# Molecular recognition of a ferredoxin by a minibinder

The target is a ferredoxin from Nitrososphaerota.

Target sequence: MGRKTKNVSPEPKKNHQNSQSKAFDHNLSVDVDESLCIGCCSCEIIAPKVFTIDKLKMINPKSHVHNQYGASYEKIMDAAETCPTKAIQVGERKSGKKIFPR

Starting binder sequence: RRREVRIIKRYLIEIHEKFLSQGIPPPMTPPPAEFLEEIESEERTPESVLEALKKVYESGDPDSYRKAFYRALIFIRNAQ

Predicted complex (target, then binder):
């Protein structure tokens, strides 16, 4: 409820810190496997408030999650399922249970 | 409408697999603003999106792939 009593969640690789806008309150953990990602634009087009291609890299730009809460469960799954190399990993945050891929 | 999204996703995934096996990657950048305006001015029914995907699958034409790819992704994005 209400007060952001903790914004100091220690996510070591988060580029946008904890200032993300929370548009959706789901129990998902979303990550991109950079070894599988080829840098196509599908996820950024489907869910631009969650994924962005790292345009600062001149070679092999990769998708990154910039807002875990930027889209609905269904929209995140649309992006994950549509990814040509299935690089997007979706899990249940509390349990660590793997939701996608398979 | 979610049924149509699922069908379109399936076709798009099959096209990805076919073209990747041939060394043809999916489009790597968002569409230019001019192209996006063209797509947004078109009637975007699920039938028209599916027809474009089917033609790309059958023809294997890379130019058609790019347009059909963007159109399908925008449909999926907007269905929610």
């Amino acid at each position: 409820m209400g007060r952001k009593t903790k914004n100091v969640s220690p996510e070591p690789k988060k580029n946008h810190q904890n200032s993300q806008s929370k548009a959706f309150d789901h129990n998902l953990s979303v990550d991109v496997d950079e070894s599988l990602c080829i840098g196509c634009c599908s996820c950024e087009i489907i869910a631009p408030k969650v994924f962005t291609i790292d345009k600062l890299k001149m070679i092999n730009p990769k998708s990154h999650v910039h807002n875990q809460y930027g889209a609905s469960y269904e929209k995140i799954m649309d992006a994950a399922e549509t990814c040509p190399t299935k690089a997007i990993q979706v899990g249940e945050r509390k349990s660590g249970k793997k939701i996608f891929p398979r | 409408r979610r049924r149509e999204v699922r069908i379109i996703k399936r076709y798009l995934i099959e096209i990805h697999e076919k073209f990747l096996s041939q060394g043809i990657p999916p489009p790597m950048t968002p569409p230019p603003a001019e192209f996006l305006e063209e797509i947004e001015s078109e009637e975007r029914t699920p039938e028209s999106v599916l027809e474009a995907l089917k033609k790309v699958y059958e023809s294997g034409d890379p130019d058609s792939y790019r347009k059909a790819f963007y159109r399908a992704l925008i449909f999926i994005r907007n269905a929610q």

All structures and outcomes described here are computed predictions, and none has been confirmed by experiment.

## Arg2→His/Pro30→Lys/Phe69→Met/Arg77→Ala

This candidate ranks far worse than the starting design, which remains the incumbent. In the incumbent, Arg2 forms salt bridges with target Glu74 and Asp78, Phe69 rests on target Ser42, and Arg77 lies against target Ile45 and Ile46. The candidate has no reliable predicted placement, and no single change can be blamed.

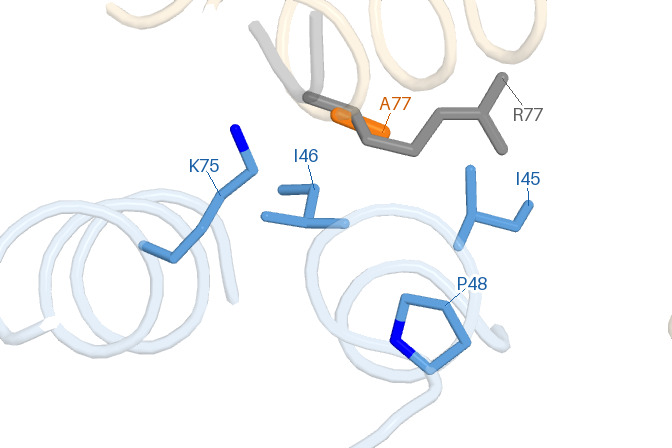
Arg77→Ala is shown beside target Ile45, Ile46, Pro48 and Lys75, with the old side chain gray, the new one orange and target residues blue. Only one of the repeated predictions is pictured each time, with dashes for its possible hydrogen bonds; the text counts only contacts that most of the models share.

## Lys9→Arg/Thr29→Val/Phe69→Thr/Ile76→Gln

Together these changes are computed to be unfavorable. Binder Arg9 preserves the salt bridges to target Asp78 and Glu81, and Gln76 adds a hydrogen bond to target Thr82, but Thr69 loses target Ser42. Removing the aromatic ring, or setting a polar amide against target Ile46, may outweigh the gains.

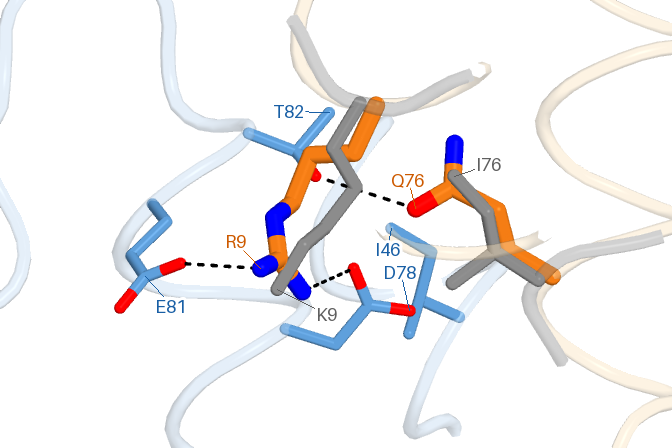
Lys9→Arg/Ile76→Gln is shown with target Ile46, Asp78, Glu81 and Thr82.

## His16→Trp

Tryptophan at position 16 ranks about level with the incumbent and is not retained. Like histidine, it lies against target Pro84, and it adds a hydrogen bond to the backbone of target Thr82. Binder Met28 meanwhile loses target Cys40, so gains and losses may cancel.

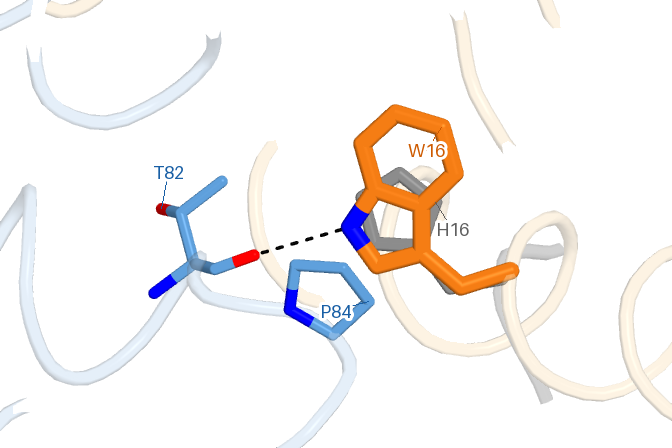
His16→Trp is shown with target Thr82 and Pro84.

## Phe19→Leu

The change to leucine is computed to be roughly neutral. Neither side chain at this site in the binder's first helix makes lasting contact with the target. The binder's proline-rich loop exchanges some contacts for others, without evident benefit.

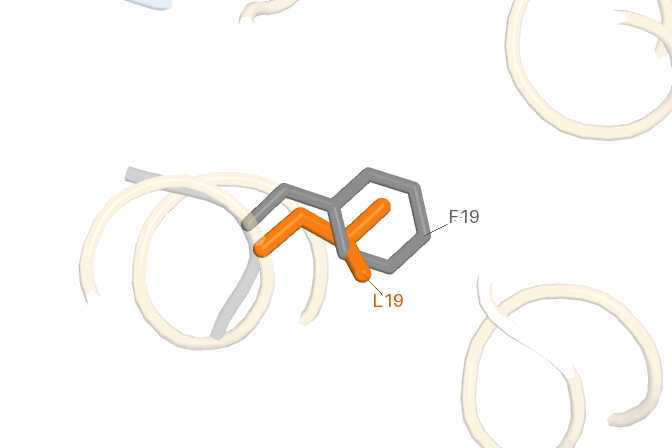
Phe19→Leu is shown with the old binder superimposed on the new pose and no target residue near enough to draw.

## Ile13→Ser

Serine at position 13 leaves the ranking essentially unchanged. The binder's isoleucine leans on target Glu81, whereas serine hydrogen-bonds to that residue's backbone. A polar interaction apparently compensates for the lost packing.

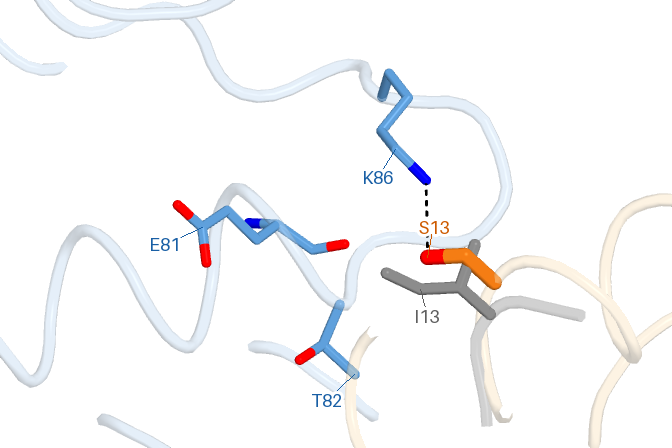
Ile13→Ser is shown with target Glu81, Thr82 and Lys86.

## Met28→Ile/Pro30→Arg/Phe69→Lys/Ile74→Val

This combination is computed to be strongly unfavorable. The incumbent's loop residue Met28 covers target Ile38 and Cys40, and its Phe69 meets target Ser42, while its Pro30 and Ile74 only graze the surface. No dependable complex emerges, perhaps because a branched residue at 28 or a charge at 69 fits this uncharged patch poorly.

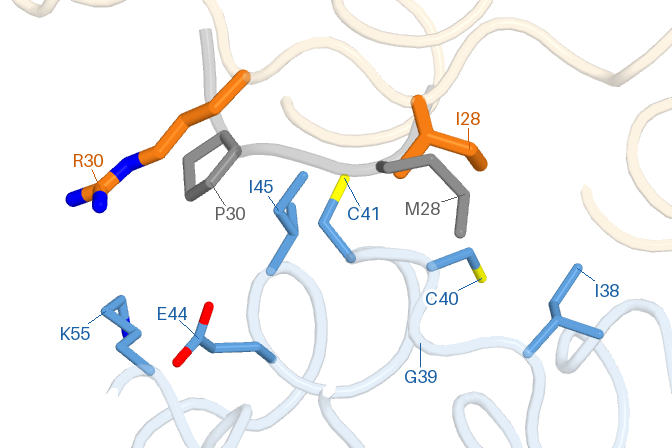
Met28→Ile/Pro30→Arg is overlaid on the incumbent's pose near target Ile38, Cys40, Cys41 and Glu44.

## Thr29→His

With histidine at position 29, the candidate ranks about the same. Both the old and new loop residues merely brush target Cys41. An added contact between binder Tyr70 and that cysteine brings no apparent advantage.

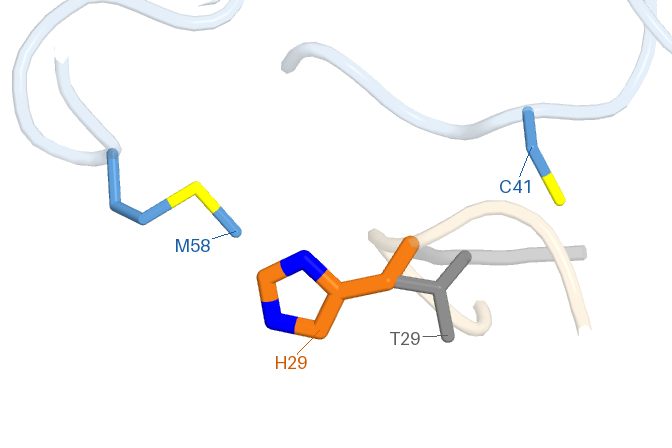
Thr29→His is shown with target Cys41 and Met58.

## Lys9→Asn

Asparagine at position 9 ranks far worse. Lysine reaches from the binder's first helix to pair with target Asp78 and Glu81, and without it the binder cannot be placed with confidence. Asparagine is shorter and neutral, which suggests that this acidic patch needs a positive charge with sufficient reach.

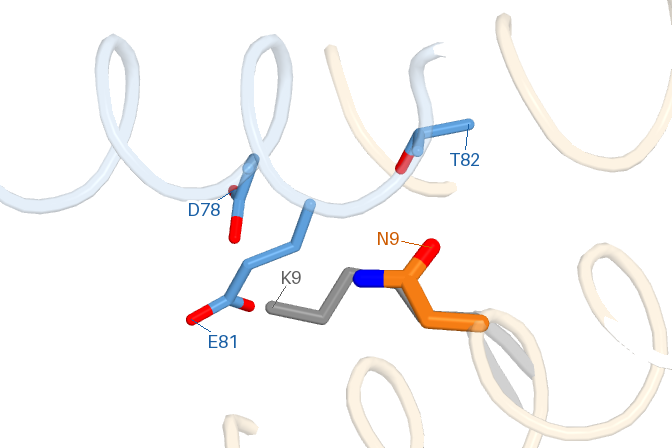
Lys9→Asn is overlaid on the incumbent's pose near target Asp78, Glu81 and Thr82.

## Gln80→Trp

A tryptophan at the binder's C-terminus is computed to be unfavorable. Glutamine touches target Lys75, while tryptophan also reaches target Glu74 and hydrogen-bonds to Asp78. Binder Arg2, however, loses its salt bridges to those same acids, so the ring may displace interactions worth more than its own.

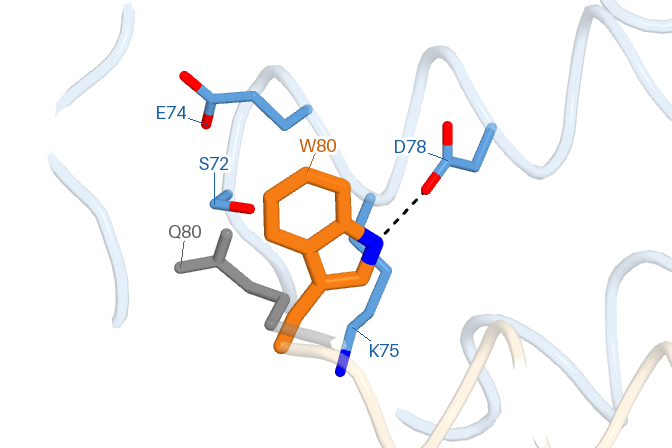
Gln80→Trp is shown with target Ser72, Glu74, Lys75 and Asp78.

## Met28→Lys/Phe69→Trp/Arg77→Gln/Gln80→Met

This candidate ranks much worse than the incumbent. Every replaced residue touches the target, and the prediction no longer settles on a clear arrangement. A charge beside target Ile38, extra bulk at target Ser42 or a shorter side chain over target Ile45 and Ile46 could each contribute.

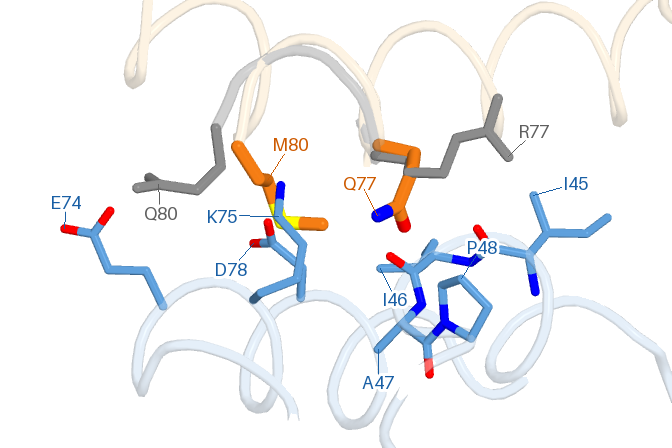
Arg77→Gln/Gln80→Met is overlaid on the incumbent's pose near target Ile45, Ile46, Glu74 and Lys75.

## Leu20→Ala/Pro27→Asn/Pro30→Asn/Arg77→Lys

The computed effect of these changes is highly unfavorable. In the incumbent, Leu20 contacts target Pro84, and both prolines skim target Cys41. The candidate's placement is uncertain even though position 77 stays positive. A looser loop, lost leucine packing and the loss of arginine's shape are all possible causes.

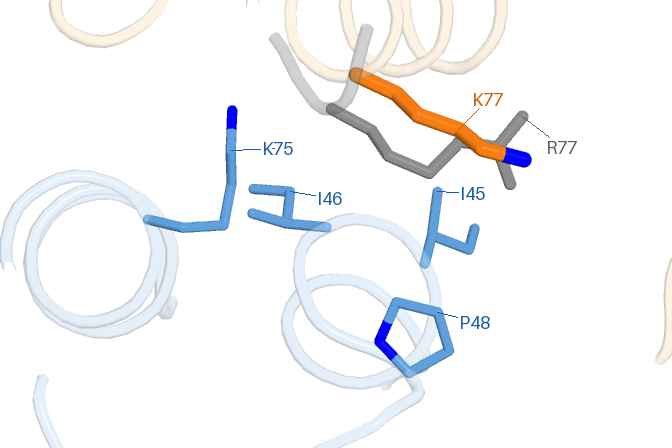
Arg77→Lys is overlaid on the incumbent's pose near target Ile45, Ile46, Pro48 and Lys75.

## Arg77→Trp

Tryptophan at position 77, on its own, ranks far worse. The arginine, in the binder's fourth helix, lies across target Ile45 and Ile46 and makes a backbone hydrogen bond with target Lys75. No trustworthy pose survives the change, suggesting that a bulky, rigid ring cannot replace the flexible chain despite the nonpolar neighbors.

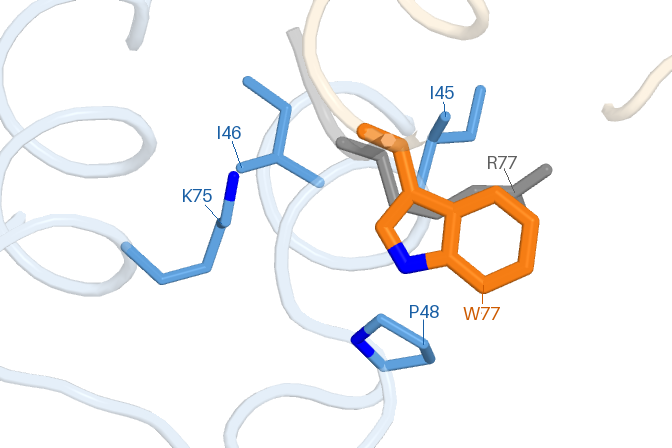
Arg77→Trp is overlaid on the incumbent's pose near target Ile45, Ile46, Pro48 and Lys75.

## His16→Tyr/Pro26→Val/Leu73→Ile/Arg77→Val

This set ranks roughly equal to the incumbent and is not adopted. The binder sits differently: Tyr16 leaves target Pro84 and hydrogen-bonds to target Asn60 and Lys62, while Val26 makes little contact. Binder Ile73 moves to target Cys40 and Ser42, and Val77 covers target Ser42, Ile45 and Ile46. Arginine at 77 thus appears dispensable in this alternative arrangement.

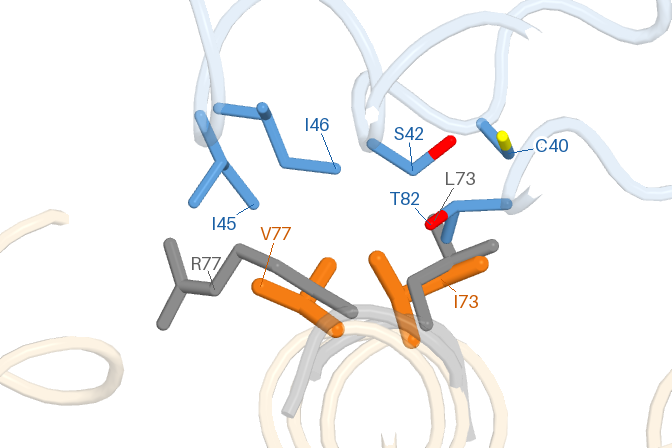
Leu73→Ile/Arg77→Val is shown near target Cys40, Ser42, Ile45 and Ile46, with the old binder superimposed on the new pose.

## Arg2→Lys/Lys9→Ser/Thr29→Pro/Phe69→Glu

These changes are computed to be very unfavorable, and they yield no well-defined complex. Serine cannot reproduce the salt bridges from binder Lys9 to target Asp78 and Glu81. Given the asparagine result, that loss might suffice, although a carboxylate in place of binder Phe69 may add to it.

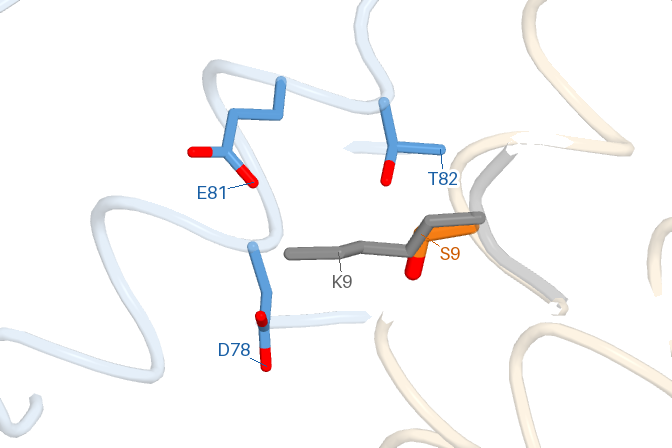
Lys9→Ser is overlaid on the incumbent's pose near target Asp78, Glu81 and Thr82.

## Leu73→Val

Valine at position 73 ranks better, and this candidate becomes the incumbent. From the fourth helix, it keeps leucine's contacts with target Ser42, Ile45 and Ile46, while target Cys40 now meets binder Phe69 instead of Met28. The smaller nonpolar side chain may let the helix seat more comfortably on the same patch.

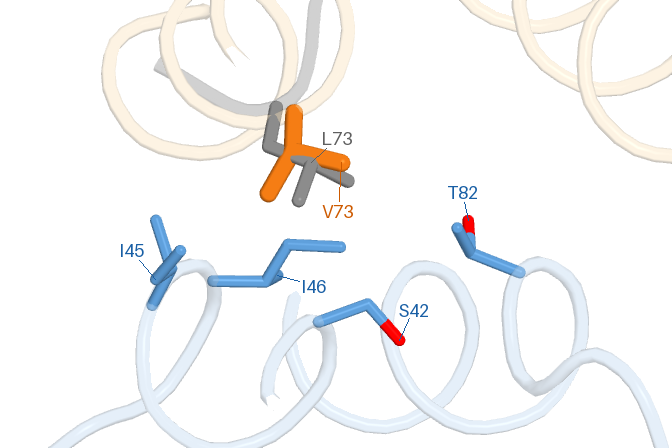
Leu73→Val is shown with target Ser42, Ile45, Ile46 and Thr82.

## Glu4→Asp/Leu12→Ile/His16→Trp/Glu51→Ala

Added to Val73, this group is computed to be favorable and is carried forward. Binder Trp16 spreads over target Ile38, Pro84 and Thr85, where histidine meets only Pro84. Binder Ile13 gains target Pro84 and Met28 regains target Cys40, while binder Pro26 withdraws from target Ile38 and Pro84.

Binder position 12 still only grazes target Thr82, and positions 4 and 51 make no persistent contact. The broad indole is a plausible contributor, but His16→Trp alone is neutral in the starting design, so the gain belongs to the group.

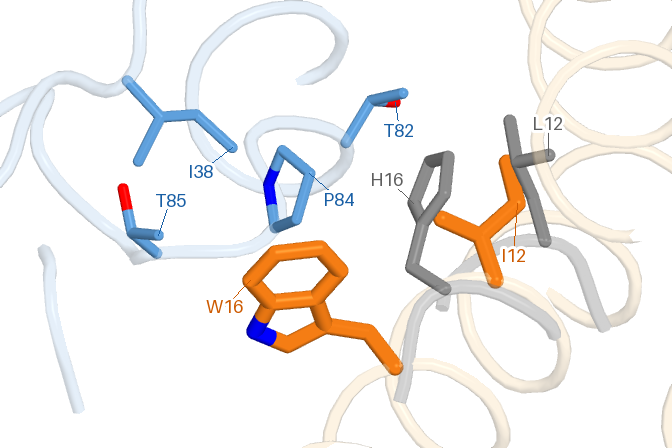
Leu12→Ile/His16→Trp is shown with target Ile38, Thr82, Pro84 and Thr85.

## Trp16→Tyr/Leu20→Arg/Lys67→Arg/Val73→Ala

Against the new incumbent, this candidate ranks far worse. The binder shifts, with Tyr16 retaining only target Ile38 and Ala73 only target Ser42, and the salt bridge from binder Glu17 to target Lys86 disappears. Binder positions 20 and 67 have no stable contact before or after. The smaller side chains at 16 and 73 probably cover too little nonpolar surface, though their effects are not separated.

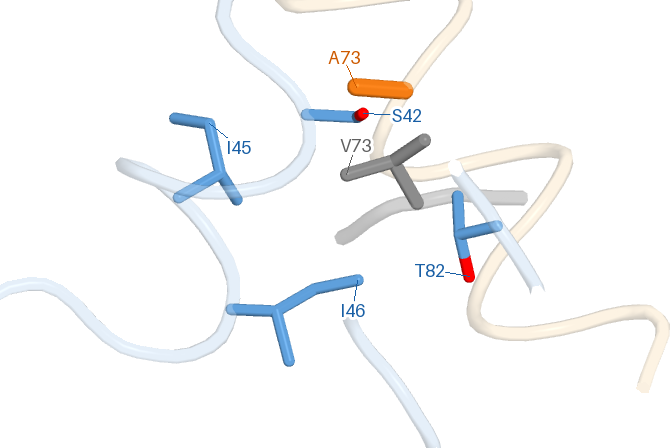
Val73→Ala is shown with target Ser42, Ile45, Ile46 and Thr82.

## The resulting design and the target's preferences

The best design carries Glu4→Asp/Leu12→Ile/His16→Trp/Glu51→Ala/Leu73→Val. It ranks far better than the start, and its interface is predicted with confidence.

Final binder sequence: RRRDVRIIKRYIIEIWEKFLSQGIPPPMTPPPAEFLEEIESEERTPESVLAALKKVYESGDPDSYRKAFYRAVIFIRNAQ

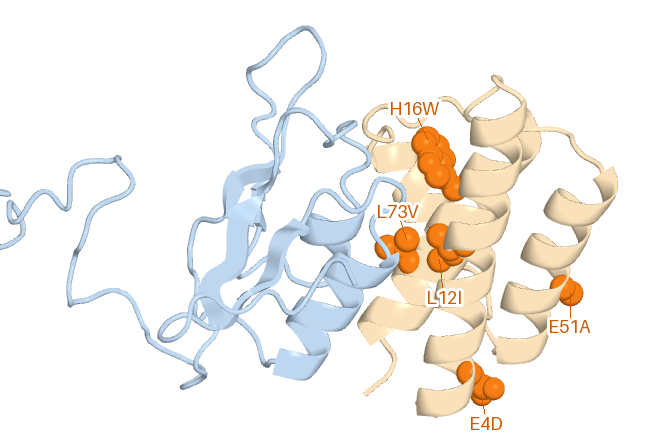
The final complex is shown with the target pale blue, the binder pale orange and side chains that differ from the start as orange spheres.

The predictions favor long, positive side chains facing the target's acidic helix: binder Arg2 opposite target Glu74 and Asp78, and especially binder Lys9 opposite target Asp78 and Glu81. Over target Ser42, Ile45 and Ile46, they favor the binder's compact Val73, flanked by Phe69, Tyr70, Ile76 and a flexible Arg77. On the target's loops, the best design places a broad aromatic at 16 against target Ile38, Pro84 and Thr85, nonpolar Met28, Pro30 and Pro31 around target Cys40 and Cys41, and an acid at 17 opposite target Lys86.

Single changes argue against a short, neutral residue at binder position 9 and against tryptophan at 77 or 80. Alanine at 73 and replacements of Met28 or Phe69 also appear risky, though they are tested only in combination. Added contacts alone do not ensure a better predicted rank, particularly when they come at the expense of existing salt bridges.